Student: The target is a DUF3861 domain-containing protein from Xanthomonadaceae.

Target sequence: MANSSHRYRLTVTPIESDGLPCQNRCTLEFEHSCHDDWTRILENVQRLRGFNGDERAALVIGTKLLSGLMLAHRKDQADLFEPLQPALAEFIKGLKQRSTLQGDELR

Starting minibinder: SAELERALNRHIDRALDISARLNASDREAEAITERVVAEAAREVPGADPAWLEGLRKKIMIYYYYLNMDAPQ

All structures and binding effects here come from prediction, not from laboratory measurement.

The first candidate carries N9→D, L16→F, D69→K and A70→D. Binder N9 and L16 rest on target K75 and M1, D69 contacts target D36, D37, R40 and I41, and A70 hydrogen-bonds to target K96's backbone or side chain through its own backbone. Is affinity left intact?

Tutor: No, predicted affinity drops sharply, and no reliable bound arrangement emerges. The blame cannot be divided among the changes, and the starting design remains the parent sequence.

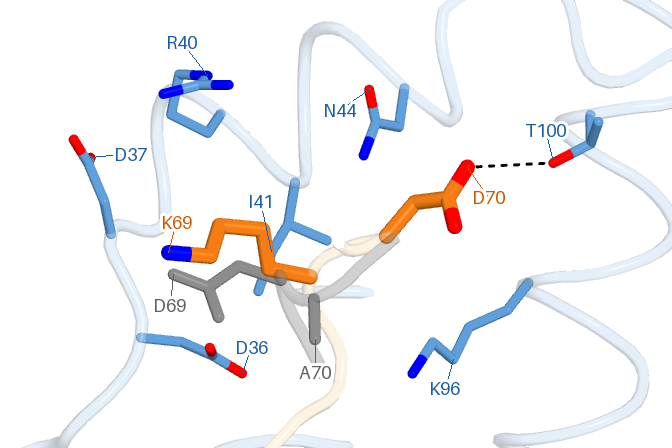
D69→K and A70→D near target D36, R40 and K96, with old side chains gray, new ones orange and target residues blue. These views use one predicted model apiece and draw its polar contacts as dashes; the text counts only contacts that most of the models share.

Student: Take L16→E, L66→Y, N67→E and A70→L. Besides the L16 and A70 contacts, binder L66 touches target M1, H35 and L71, while N67 grazes H35, D36 and K96. Would this be a step backward?

Tutor: Yes, predicted binding worsens greatly, again without a dependable placement. A glutamate near target D36 might be repelled, but no change is isolated.

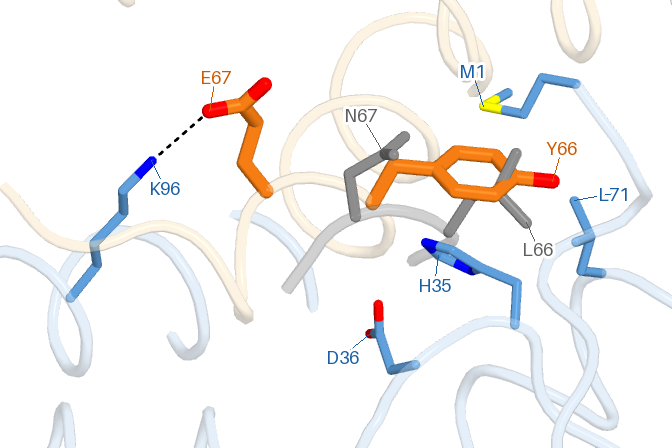
L66→Y and N67→E with target M1, H35, D36 and L71.

Student: Binder P71 has no lasting contact with the target. Does P71→E render the binder less effective?

Tutor: Yes, it is predicted to be less effective. E71 finds no steady partner either. Binder L16 leaves target M1 and M68 gains target V60, which explains little. Perhaps proline's rigidity helps shape the tail, so it stays.

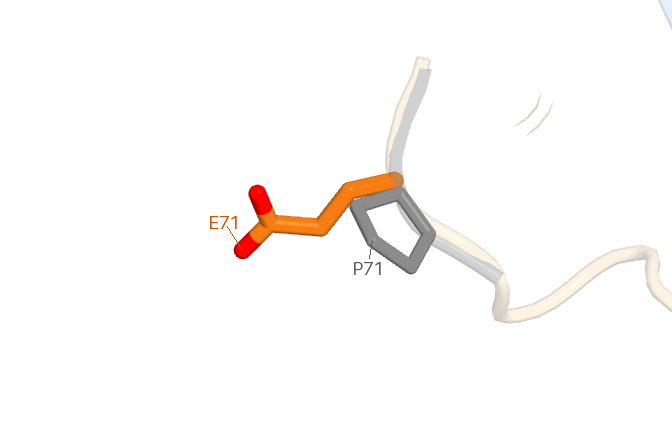
P71→E, with no target residue close enough to draw.

Student: How would you classify D26→Q, E30→R, M68→G and Q72→M together? Binder D26 forms a salt bridge with target K96, E30 brushes K93, M68 nestles against I41, T63, K64 and I92, and Q72 meets Q97 and T100.

Tutor: Neutral in the prediction, so the parent sequence stands. The K96 bridge disappears, R30 sits near the like-charged K93, and G68 keeps only a backbone bond to target D36. Meanwhile M72 lies against target K96 and Q97, and binder D13 gains a bridge to target K75. Gains may offset losses.

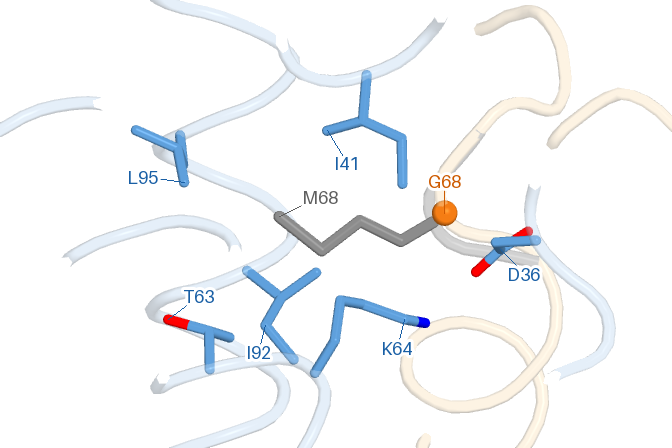
M68→G with target D36, I41, T63, K64 and I92.

Student: Binder I61, in the third helix, leans on target Q85, P86 and A89. Does I61→V leave affinity intact?

Tutor: Predicted affinity actually increases, and this becomes the parent sequence. V61 touches target M70, Q85, L88 and A89, and binder E30 now pairs with target K93. The smaller side chain may let the helix settle differently.

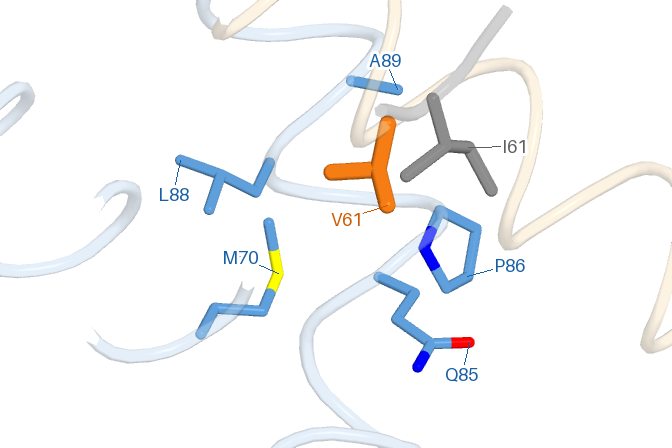
I61→V with target M70, Q85, P86, L88 and A89.

Student: Binder L66 now sits against target H35 and L71, with a backbone hydrogen bond to H35. Would L66→V be a step backward?

Tutor: Yes, modelled binding worsens, so leucine stays. V66 touches both residues but loses the hydrogen bond, and the E30 bridge goes too. Valine branches close to the backbone, which may suit this helix end poorly.

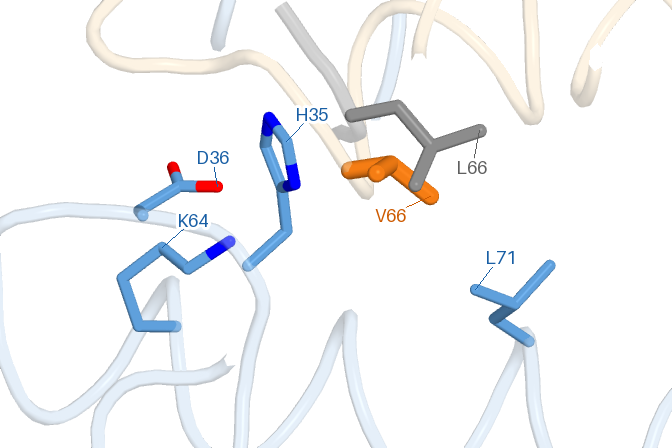
L66→V with target H35, D36, K64 and L71.

Student: Does Y62→F make the binder less effective? The tyrosine lies on target M70, L71 and R74.

Tutor: No, it is predicted to be about equally effective, and is not adopted. F62 covers target L71, R74 and Q85, suggesting that the ring does the work and the hydroxyl is dispensable.

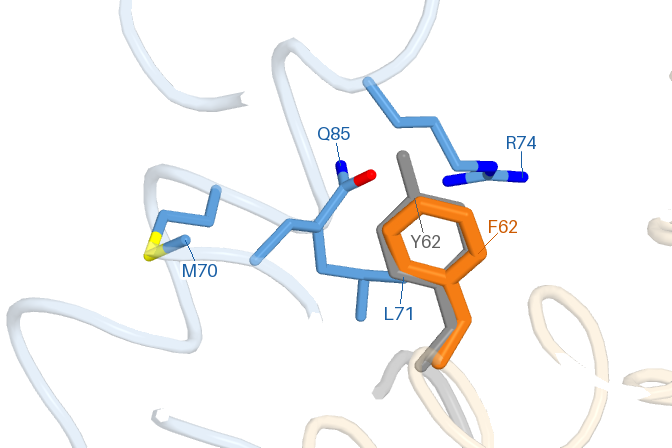
Y62→F with target M70, L71, R74 and Q85.

Student: Binder N67, just past the third helix, makes a backbone hydrogen bond to target K96. How do you classify N67→M?

Tutor: Affinity-enhancing, by prediction, and it joins V61 in the parent sequence. M67 gives up that bond and settles against target H35, while binder D13 gains a bridge to target K75. Methionine's flexible, nonpolar side chain plausibly fits the histidine ring well.

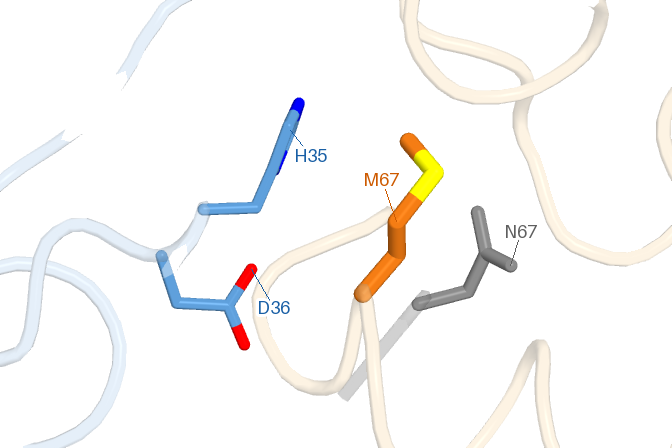
N67→M with target H35 and D36.

Student: Consider I12→R, N23→H, D69→K and Q72→N. Binder I12 and N23 only skim target R74 and H35, D69 lies among target D36, D37, R40 and I41, and Q72 bonds to T100. Does affinity hold?

Tutor: No, computed affinity falls steeply, with no trustworthy complex, and the candidate is dropped. Both candidates containing D69→K fare this way. Lysine might ease repulsion from target D36 yet be repelled by R40, though it never appears alone.

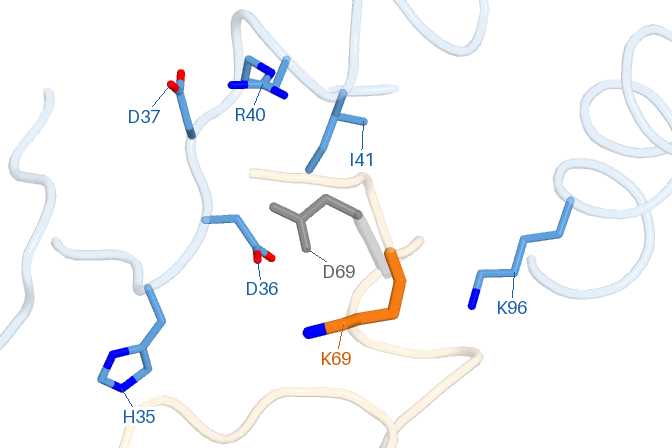
D69→K with target D36, D37, R40 and I41.

Student: Would L66→Q be a step backward, given leucine's contacts with target H35 and L71?

Tutor: No, the prediction is more like standing still, and L66 remains. Q66 keeps only the L71 contact. Like leucine, and unlike valine, glutamine is unbranched next to the backbone, so shape may matter more here than polarity.

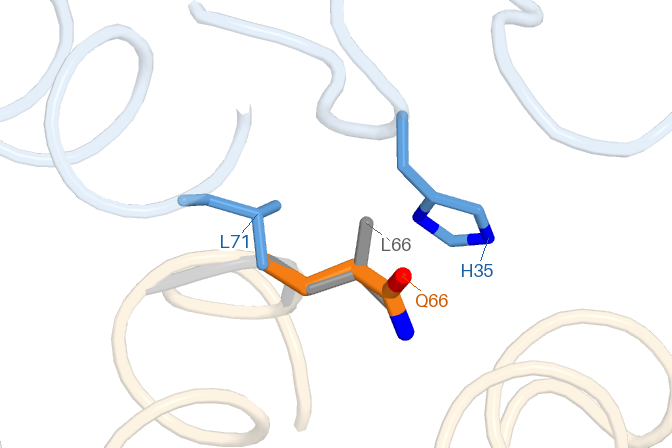
L66→Q with target H35 and L71.

Student: What about N9→H, V61→I, Y62→F and Y65→F? Binder N9 touches target K75, V61 touches Q85 and A89, and Y62 and Y65 both hydrogen-bond to Q85. Y65 also lies among target S67, M70, L71, L88, A89 and I92. Is the binder less effective?

Tutor: No, it is predicted to be more effective, and all four enter the parent sequence. H9 keeps target K75, I61 regains P86, and both phenylalanines press against Q85 without the hydroxyl bonds. Binder K58 gains a bridge to target E82. The largely nonpolar pocket may prefer F65, but no single change can be credited, particularly as Y62→F alone is neutral and valine earlier beats isoleucine at 61.

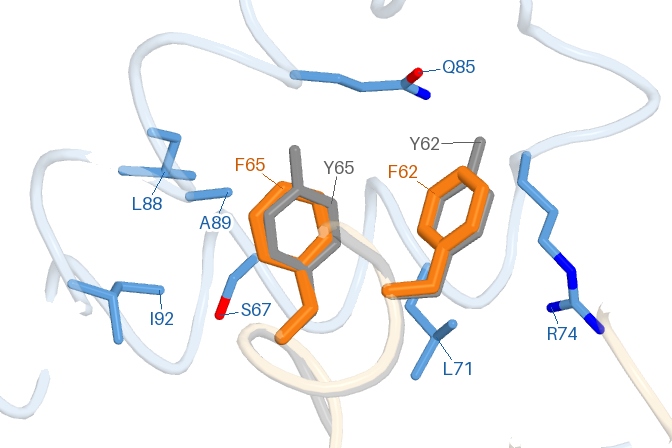
Y65→F and Y62→F with target L71, R74, Q85, L88 and I92.

Student: Please classify H9→Y, A20→Y, F65→A and M68→V together. Binder H9 rests on target K75, A20 grazes N3 and H35, F65 fills that pocket, and M68 contacts I41, T63, K64 and I92.

Tutor: Strongly affinity-reducing in the model, so none is kept. Y9 and Y20 add contacts with target R74 and H35, but A65 reaches only S67 and L71, and V68 loses T63 and a backbone bond to K96. The emptied pocket is the likeliest cause, though it is not isolated.

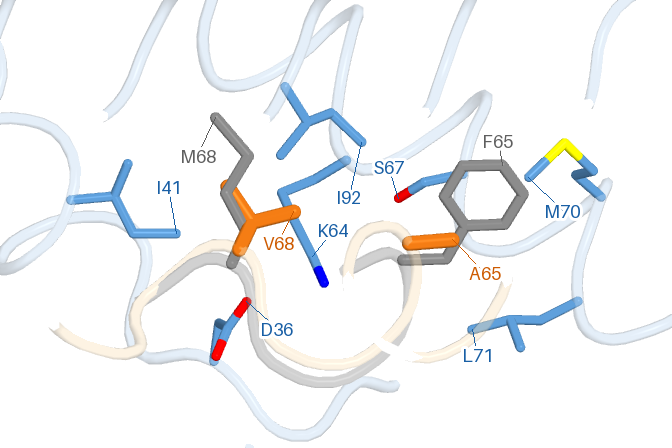
F65→A and M68→V with target I41, K64, S67, L71 and I92.

Student: Do A20→S, N23→E, A70→G and P71→D leave affinity intact? Binder A20 and N23 lightly touch target H35, A70's backbone bonds to K96, and P71 now grazes K96.

Tutor: Yes, predicted affinity is intact, and the parent sequence is unchanged. E23 hydrogen-bonds to target H35, G70 keeps the backbone bond, and D71 pairs with target R40. These extra polar contacts bring no net gain, perhaps because water competes for them. Proline at 71 is evidently replaceable in this combination.

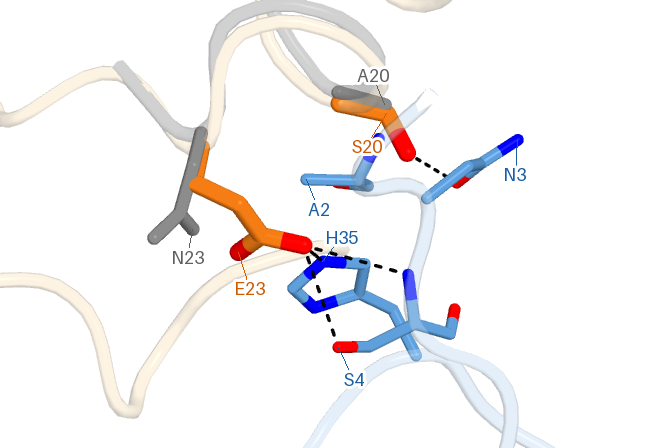
N23→E and A20→S with target A2, N3, S4 and H35.

Student: Would D13→P, A20→L, M67→L and M68→K be a step backward? Binder D13 bridges target R74 and K75, A20 skims H35, M67 rests on it, and M68 lies by I41, K64 and I92.

Tutor: Yes, predicted binding worsens drastically, with no credible docking, so these are discarded. Proline could disrupt the first helix while removing its salt bridges, and K68 would bring positive charge beside target K64. Either might be responsible.

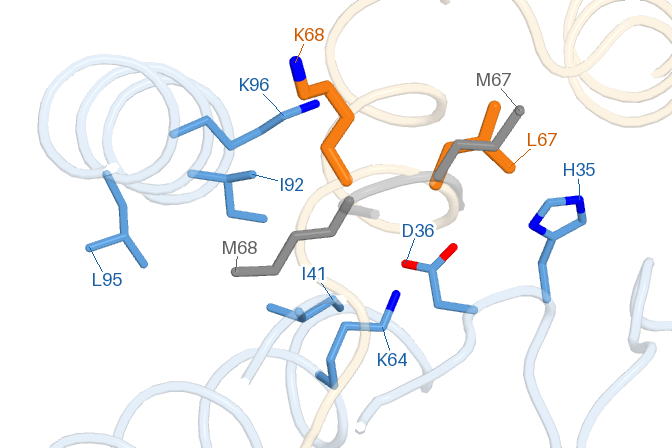
M68→K and M67→L laid onto the parent's pose, with target H35, I41, K64 and I92.

Student: Binder K58 forms a salt bridge with target E82. Does K58→R render the binder less effective?

Tutor: No, it is about equally effective in the model, and lysine stays. R58 makes the same bridge, so either positive side chain seems to serve.

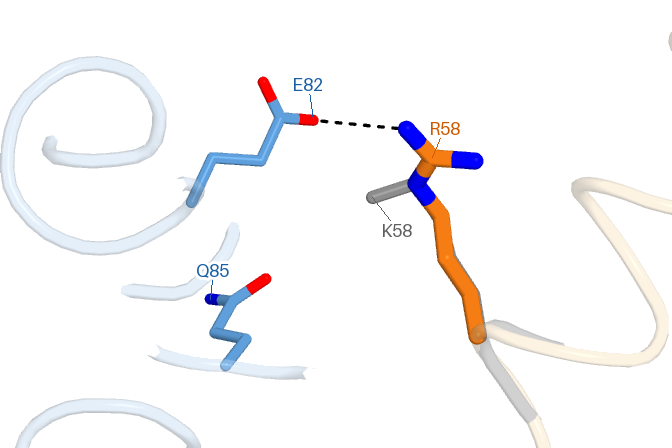
K58→R with target E82 and Q85.

Student: Binder M67 lies against target H35. How do you classify M67→N?

Tutor: Affinity-reducing, as predicted, so methionine stays. N67 hydrogen-bonds to H35, but binder F65 loses contact with target L71. Together with the opposite swap, this suggests that covering the histidine is worth more than bonding to it.

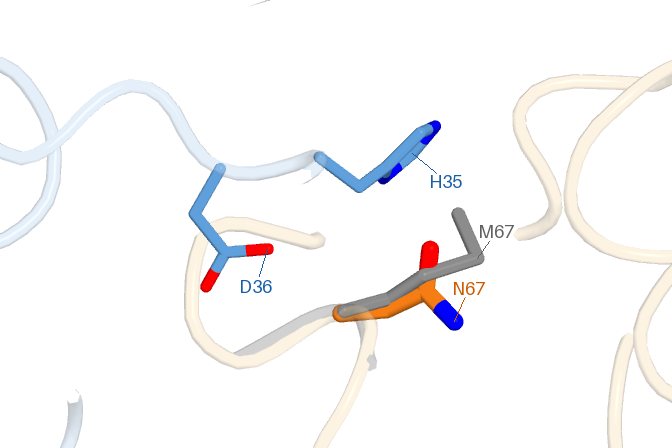
M67→N with target H35 and D36.

Student: Which design is best overall, and what does this target want?

Tutor: The best carries N9→H, Y62→F, Y65→F and N67→M relative to the start, with position 61 back at isoleucine. Its predicted binding is far better, and its interface is modelled with confidence.

Final sequence: SAELERALHRHIDRALDISARLNASDREAEAITERVVAEAAREVPGADPAWLEGLRKKIMIFYYFLMMDAPQ

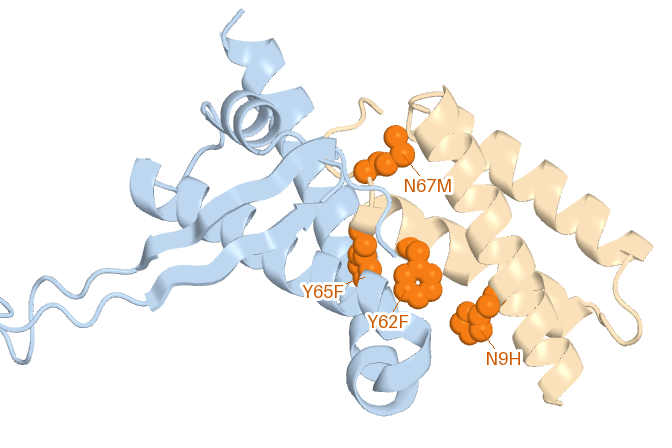
The whole final complex, with the target pale blue, the binder pale orange and side chains that differ from the start as orange spheres.

Tutor: The predictions favor an interface built on the binder's third helix and the following loop. They favor an aromatic ring at 65 in the pocket lined by target M70, L71, L88 and I92, another at 62 against target L71 and R74, and isoleucine or valine at 61. Binder Y64 covers target I92 and K93. Leucine or glutamine suits 66, and methionine at 67, against target H35, has the clearest support from single changes. M68 packs widely, although one candidate tolerates glycine there.

Around this core, binder D13 pairs with target R74 and K75, D26 with target K96, and lysine or arginine at 58 with target E82. The predictions disfavor valine at 66, asparagine at 67 and glutamate at 71. They also caution against alanine at 65, proline at 13 and lysine at 68 or 69, though those appear only alongside other changes.